# Leucine, Glycine and a Charged Rim: Reshaping a Helical Binder One Trial at a Time

The target is the dehydrogenase (DH) domain-containing protein from *Actinomadura rubrisoli*.

Target sequence: MGKGNEAGEAGMSERFDGSEHPHAYPLLYALGNALDRRGFTTSVGARAVTVARRGDVSLRTQTITCKPRPIDGDRLWFFDALGEPIAQADHVIDAAVIIAADLAPRDVATGGEL

Starting binder sequence: SESIAERLRRRLEEAAENYLGDLDEEVKRRALEKLAEYIKDAETPEELKEKFEEAKDELLDEAEDINKIFIFIGRHRQAVDVFLDELEAEAQ

Computed backbone of the complex, before any changes:
Amino acid sequence: MGKGNEAGEAGMSERFDGSEHPHAYPLLYALGNALDRRGFTTSVGARAVTVARRGDVSLRTQTITCKPRPIDGDRLWFFDALGEPIAQADHVIDAAVIIAADLAPRDVATGGEL
Amino acid sequence: SESIAERLRRRLEEAAENYLGDLDEEVKRRALEKLAEYIKDAETPEELKEKFEEAKDELLDEAEDINKIFIFIGRHRQAVDVFLDELEAEAQ
């Protein structure tokens, strides 16, 4: 029985089991493609897309989710890892631009510690 | 004797009917024809995936309304993934 049981769970592929919001994955896939074409490496899953700038030695990443936003009539929005809204999901390019800016290299204000 | 490509095309047409964006009907028809052209000779799930990716790149290169084409592609990728799971289940 040991502590190794987690490996089995990690080996299961993500599957669509009916619990996902039916329109979230298409929008996450769309965002992943837009980011990929902008020079990012992406991993698109059923509930999130993980993104990192290609070639960035800092290995900074962002995780983006897609869910209804109640104060906007339950329209689907992209959200960052802190739960802050990024853009309405129909505006894929706007979201990609904002995410790209967030992952831009940072060097001056922090003394170059990236 | 319906081929896997013909079965997938029907599912892609169903997905296009459920697309919520205001993509022009002629643009939708051309995009579906491009997908169908790329997948028509695919015989395996891996070939279907490869051909879908090739069609995606061409659709994005030619897009006039790129936001809507990104979303169209995402919706159809979901339909492809569901179809491939169904094929796998039938083979078991």

Every structure and every effect on binding described here is computed by a model; none has been measured in a laboratory.

## Trial 1: I66L + I73V + R77K

The starting design is the first reference. All three changes lie on binder helix 4. I66 rests against target I93, I73 lies against target Y29, and R77 both hydrogen-bonds to Y29 and stacks along it. Together, the changes are predicted to strengthen binding, and the triple variant becomes the reference. K77 now hydrogen-bonds to target Y25 while still covering Y29. V73 keeps only a light touch on Y29, and L66 has no lasting contact. The shorter lysine may suit this pair of tyrosines, but the three changes arrive together and none can be credited alone.

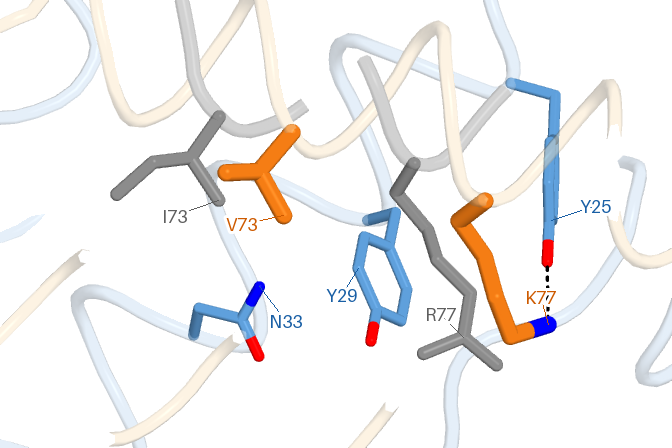
Close-up of R77K and I73V near target Y25, Y29 and N33, with old side chains in gray, new ones in orange and target residues in blue. Only one of the repeated predictions is pictured each time, with dashes for its possible hydrogen bonds; the description keeps to bonds found in a majority of the models.

## Trial 2: H76M

H76 is on helix 4 of the binder but makes no lasting contact with the target. The change swaps a polar ring for a flexible, largely nonpolar chain. By the model, the variant is more likely to bind, and M76 is carried forward. M76 does not reach the target either. Instead the whole pose shifts: binder Y19 now meets target H23 and K56 gains a hydrogen bond to Y29, while L60 loses its contact with N33. These contacts do not clearly explain the gain.

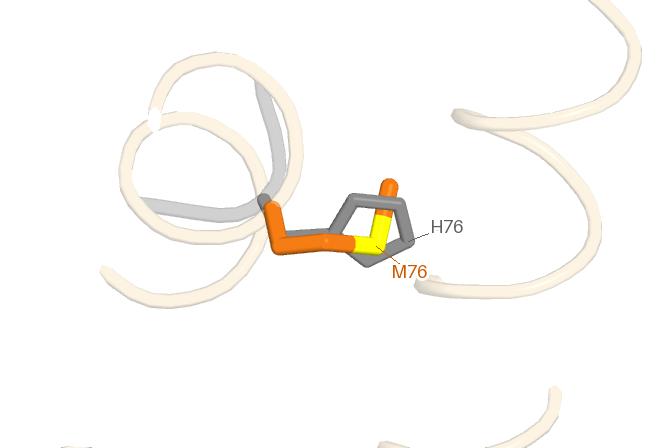
Close-up of H76M, where no target residue is close enough to be drawn.

## Trial 3: E53L + K56S + V73Y

Three binder positions around target Y29 change at once. On helix 3, E53 grazes Y29, and K56 hydrogen-bonds to both Y29 and N33 while lying against them. On helix 4, V73 sits against Y29. The combination is expected to reduce affinity greatly, so the reference stands. The model finds no arrangement it trusts, and new contacts cannot be read. One plausible reason is that serine is too short to replace lysine's reach to Y29 and N33, though the leucine or the bulky tyrosine could equally be at fault.

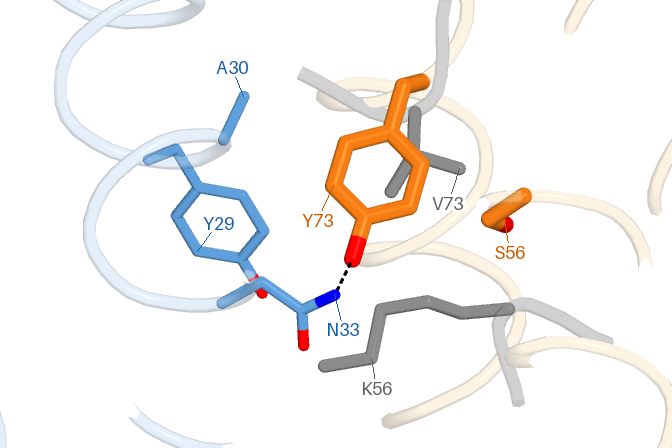
Close-up of V73Y and K56S near target Y29, A30 and N33.

## Trial 4: K56F + R75S + K77I

This trial replaces three basic residues of the binder. K56 hydrogen-bonds to target Y29 and N33, R75 hydrogen-bonds to H23 and also covers P26, and K77 hydrogen-bonds to Y25 while resting on Y29. The model predicts much weaker binding, and the reference is unchanged. Again it offers no trustworthy pose. Phenylalanine and isoleucine cannot form side-chain hydrogen bonds, and serine is far shorter than arginine, so lost polar contacts are a likely cause. The trial does not show which loss matters most.

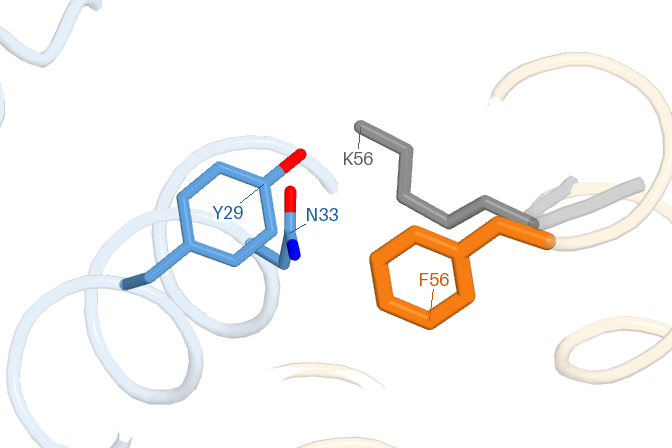
Close-up of K56F near target Y29 and N33, with the variant laid onto the earlier design's pose.

## Trial 5: G74A

G74 sits on helix 4, where it lightly meets target P26 and Y29. Alanine adds a single methyl group. This variant is much less likely to bind, by the model, and glycine stays in the reference. A74 makes fuller contact with P26 and Y29 and also reaches A30. Elsewhere L60 regains N33, its backbone hydrogen-bonds to R37, and D65 forms a salt bridge with R38. In exchange, K56 loses its contact with the side of N33, F70 loses A30, and V73 loses Y29. The added bulk probably crowds a tight spot, and extra contacts do not make up for it.

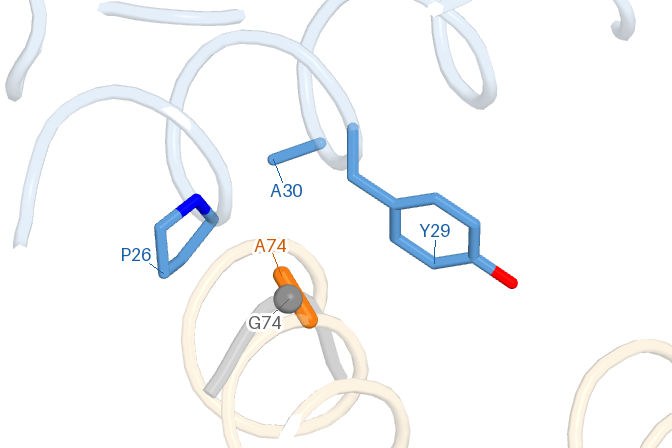
Close-up of G74A near target P26, Y29 and A30.

## Trial 6: F70L

F70 lies at the centre of helix 4's contact surface, against target A30, N33, A34, R37, V92 and I93. Leucine is smaller and has no aromatic ring. The change is predicted to strengthen binding, and L70 enters the reference. It keeps A30, N33, A34 and I93 but gives up R37 and V92. L60 regains N33, while Y19 loses H23, K56 loses its hydrogen bond to Y29, and V73 moves off Y29. A likely reason is that a compact aliphatic side chain suits the small alanines and I93 better than a broad ring does.

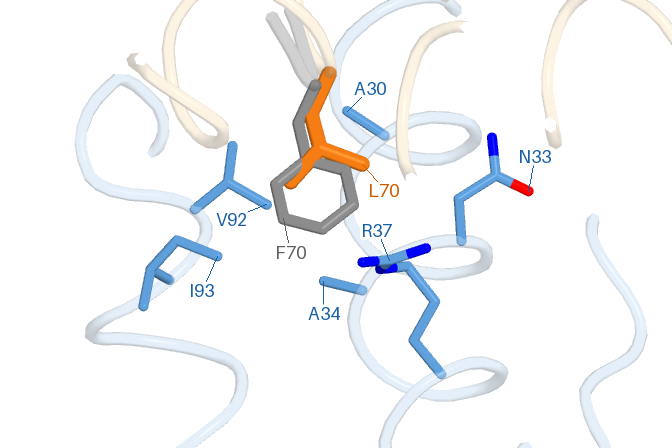
Close-up of F70L near target A30, N33, A34, R37, V92 and I93.

## Trial 7: L84V

Further along helix 4, L84 rests on target R15, which belongs to a loop. Valine is also nonpolar but shorter. Predicted binding is about the same, and the reference keeps L84. V84 no longer holds a lasting contact with R15. That contact therefore seems to contribute little, perhaps because a nonpolar side chain gains only modestly from a charged partner.

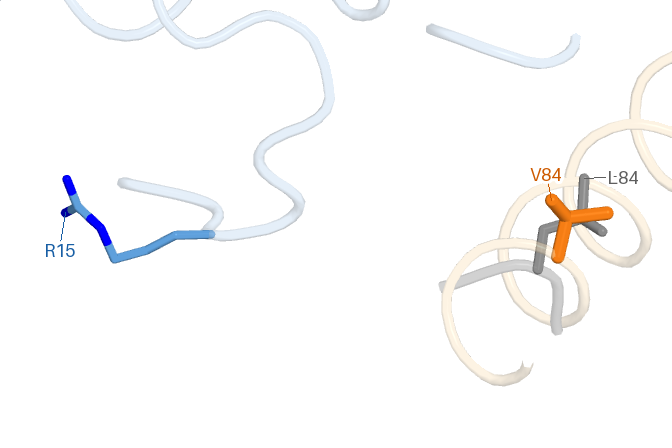
Close-up of L84V near target R15.

## Trial 8: K49H + L70M + I71M

K49, on helix 3, has no lasting contact with the target. L70 fills the space among target A30, N33, A34 and I93, and its neighbour I71 covers L27, D90 and V92. The set is expected to reduce affinity sharply, and it is not adopted. H49 still touches nothing. M70 keeps all of L70's partners, but M71 loses V92, and N67 moves off I93. Methionine is longer and more flexible than either residue it replaces here, so a looser fit is a reasonable guess; the trial cannot separate the two positions.

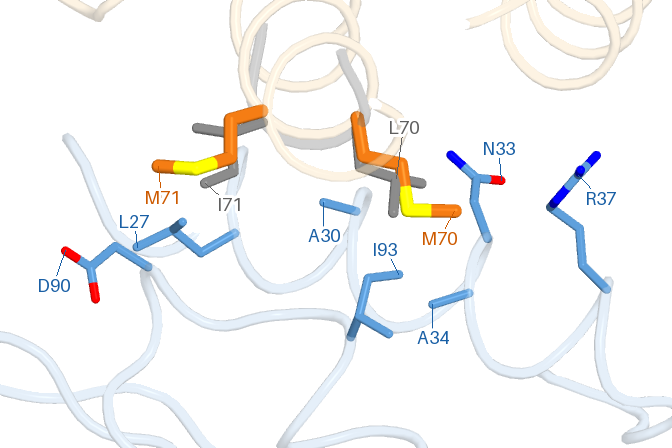
Close-up of L70M and I71M near target L27, A30, N33, A34, R37, D90 and I93.

## Trial 9: K49R

Here K49 changes alone, from one positively charged side chain to another. It has no lasting target contact beforehand. The model sees essentially no difference in binding, and lysine remains. R49 is equally detached from the target, which fits the result: charge is preserved and no contact is at stake.

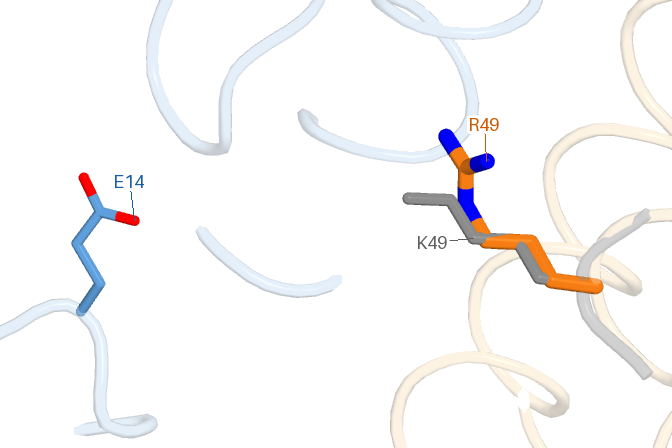
Close-up of K49R near target E14.

## Trial 10: L60V + L70M + I71T

All three binder residues are nonpolar and in contact with the target. L60, on helix 3, meets N33 and R37; L70 meets A30, N33, A34 and I93; I71 meets L27, D90 and V92. With all three replaced, binding is predicted to be far weaker, and the reference holds. No reliable pose emerges, so the new contacts are unknown. Valine is smaller than leucine and threonine more polar than isoleucine, so a loss of nonpolar contact is the likely theme, with the blame shared among the three.

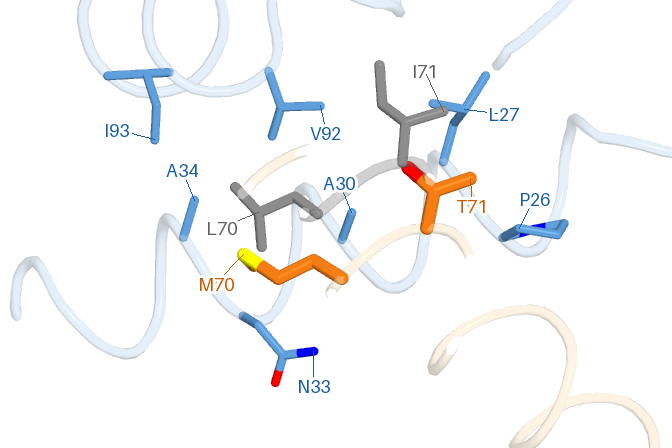
Close-up of L70M and I71T near target P26, L27, A30, N33, A34, V92 and I93.

## Trial 11: K56R

K56, on helix 3, hydrogen-bonds to target N33 and lies against it. Arginine keeps the positive charge on a larger head group. Affinity is expected to stay about level, and K56 is retained. R56 turns from N33 to Y29, hydrogen-bonding to it and covering it. The backbone of L60 gains a hydrogen bond to R37, while E53 loses its own to Y29. Either basic residue seems able to find a polar partner here, which may be why little changes.

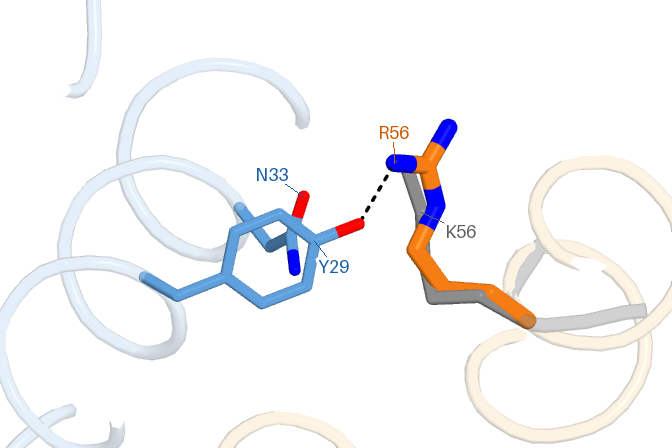
Close-up of K56R near target Y29 and N33.

## Trial 12: E88F

Near the end of helix 4, E88 forms a salt bridge with target R15. Phenylalanine replaces the negative charge with an aromatic ring. The prediction barely moves, and the glutamate stays. F88 makes no lasting contact with the target, so the salt bridge is lost without visible cost. Perhaps R15 is adequately served by its other acidic partner, D85.

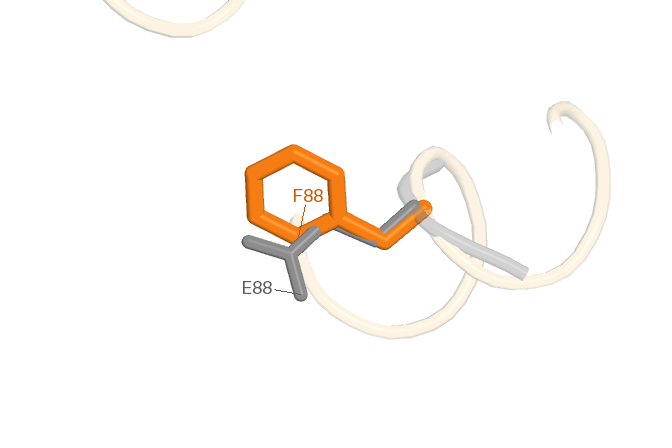
Close-up of E88F, with the old binder laid onto the new pose and no target residue close enough to be drawn.

## Trial 13: D61N

D61, on helix 3, forms a salt bridge with target R37. Asparagine has nearly the same size but no charge. By the model, the variant is about as likely to bind as the reference, which does not change. N61 still hydrogen-bonds to R37, and R75 gains contact with P26. The retained polar contact may offset the lost charge.

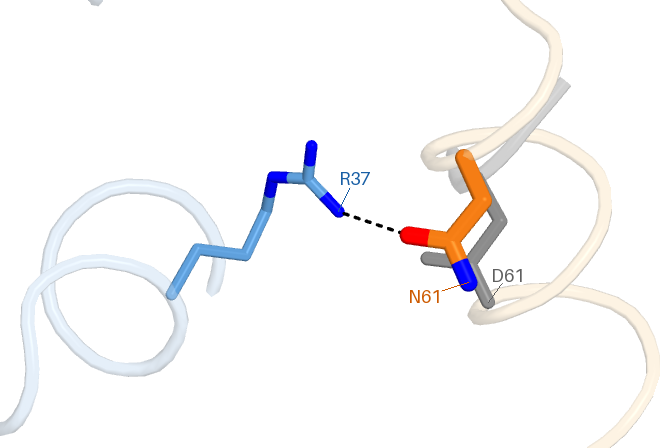
Close-up of D61N near target R37.

## Trial 14: Q78N

Q78, on helix 4, touches target F16, Y25 and P26, and its side chain hydrogen-bonds to the backbone of P22. Asparagine carries the same amide on a shorter chain. Binding is predicted to hold steady, and glutamine remains. N78 keeps Y25 and P26 but loses F16 and the hydrogen bond, as its shorter reach would suggest. Meanwhile K56 gains a hydrogen bond and side contact with Y29, and V73 returns to Y29, which may compensate.

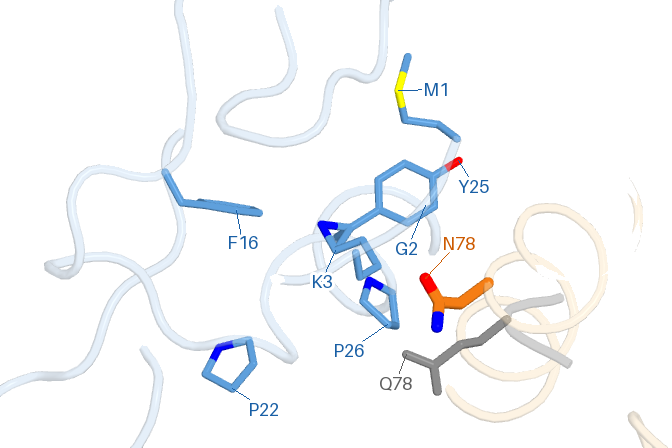
Close-up of Q78N near target M1, G2, K3, F16, P22 and Y25, with P26 also drawn.

## Trial 15: D85E

D85, on helix 4, forms a salt bridge with target R15. Glutamate has the same charge on a longer side chain. The model expects no real change in affinity, and aspartate is kept. E85 leaves R15 and only brushes S13. The extra length probably misplaces the charge, yet losing this one salt bridge appears tolerable.

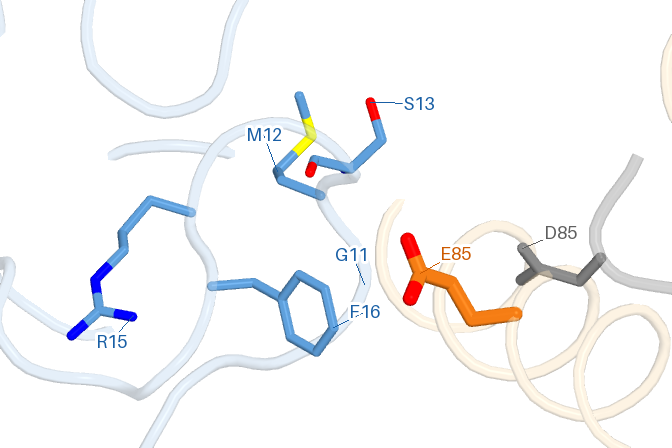
Close-up of D85E near target G11, M12, S13, R15 and F16.

## Trial 16: L60M + D61E + L84Q

On helix 3, L60 covers target N33 and R37, and D61 forms a salt bridge with R37. On helix 4, L84 rests on R15. The three changes together leave predicted binding much as it was, and none is adopted. M60 keeps both of its partners, while E61 and Q84 retain only slight contact with R37 and R15. K56 gains contact with Y29, and L66 with R37. Methionine preserves the nonpolar character at position 60, which may help the design absorb the weaker contacts.

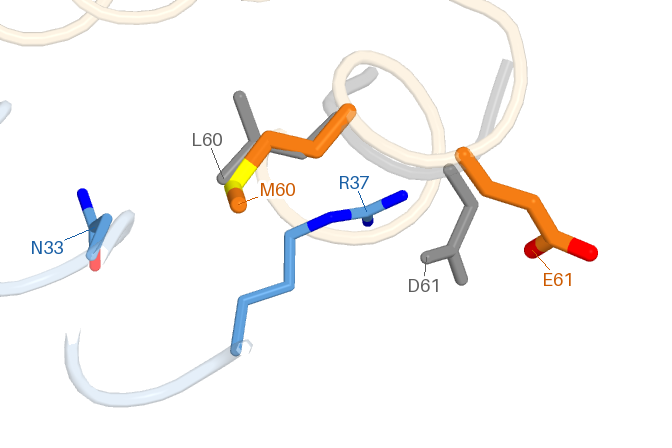
Close-up of L60M and D61E near target N33 and R37.

## Trial 17: D81L

D81, on helix 4, hydrogen-bonds to target Y25 and lies against R15. Leucine removes both the charge and the hydrogen bonding. Predicted binding again stays about the same, and the reference keeps D81. L81 rests on Y25 and E6 instead. K77 loses its hydrogen bond to Y25, but Y19 regains H23, and K56 and V73 both meet Y29. New nonpolar contact may balance the lost polar ones.

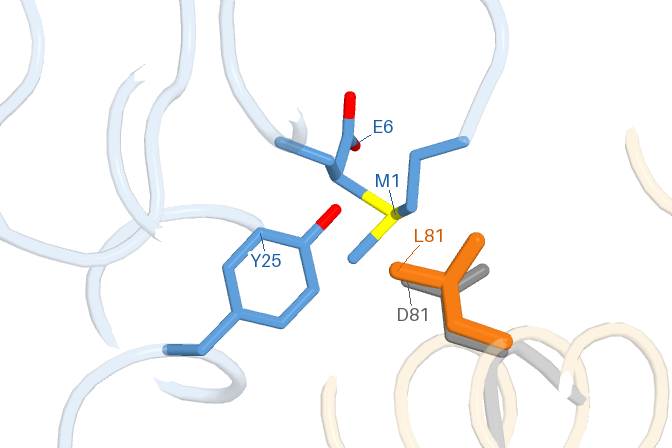
Close-up of D81L near target M1, E6 and Y25, with the old binder laid onto the new pose.

## Trial 18: D61H + V73P + D85E

D61 forms a salt bridge with target R37, V73 lightly touches Y29, and D85 forms a salt bridge with R15. The combination is much less likely to bind, by the model, and is set aside. H61 and E85 lose their partners, while P73 still only skims Y29. The pose shifts: L60 leaves R37, L66 leaves I93, and N67 loses its hydrogen bond to the backbone of D90, though K56 gains contact with Y29. D85E alone changes little, so suspicion falls on the other two changes or on the combination. Proline fits poorly within a helix, making V73P a plausible culprit, but not a proven one.

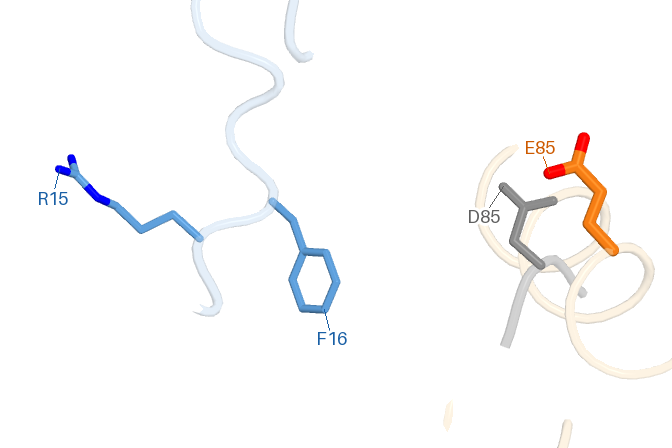
Close-up of D85E near target R15 and F16.

## The final design

The overall best is the reference set in trial 6, which carries I66L, F70L, I73V, H76M and R77K. It is predicted to bind far more strongly than the starting design.

Final binder sequence: SESIAERLRRRLEEAAENYLGDLDEEVKRRALEKLAEYIKDAETPEELKEKFEEAKDELLDEAEDLNKILIFVGRMKQAVDVFLDELEAEAQ

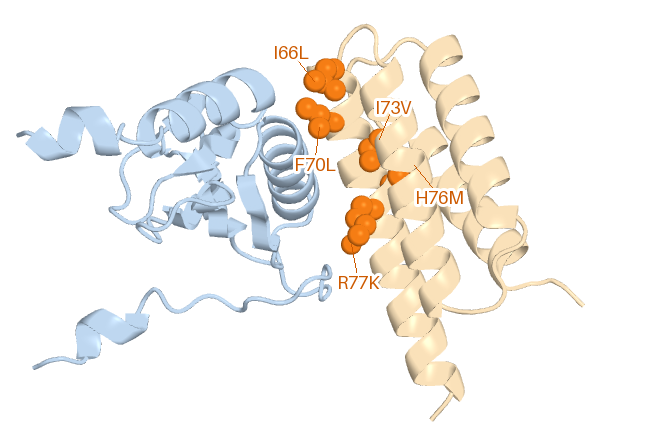
The whole final complex, with the target in pale blue, the binder in pale orange, and side chains that differ from the start shown as orange spheres.

## What this target wants from a binder

The predictions favor a compact, nonpolar centre on helix 4. Position 70 faces A30, N33, A34 and I93, and leucine is preferred to phenylalanine there in a direct comparison. Isoleucine at 71 covers L27, D90 and V92. Methionine at 70 appears only in sets that also change 71, and both sets fare far worse, so keeping L70 and I71 together is the cautious choice. Position 74 needs glycine: even alanine, tried alone, is predicted to be very costly.

Around Y25, Y29 and N33, long basic side chains look useful. Lysine or arginine serves at 56, whereas serine and phenylalanine occur only in failing sets. Lysine at 77 belongs to a favorable set, and isoleucine there to an unfavorable one. Valine at 73 is a sound default; tyrosine and proline there are suspect, though never tested alone. On helix 3, leucine at 60 covers N33 and R37, and methionine is tolerated in combination. At 61, aspartate or asparagine can hold R37, while histidine is doubtful.

The rim is more forgiving. Single changes at 78, 81, 84, 85 and 88 leave predicted binding about level, even when a salt bridge to R15 disappears. Losing several of those contacts at once is largely untested, so polar and acidic residues remain sensible there. Position 76 is a reminder of the limits of reading contacts: methionine is favored over histidine without touching the target. What to avoid, above all, is added bulk at 74 and wholesale replacement of the nonpolar centre or the basic residues around it.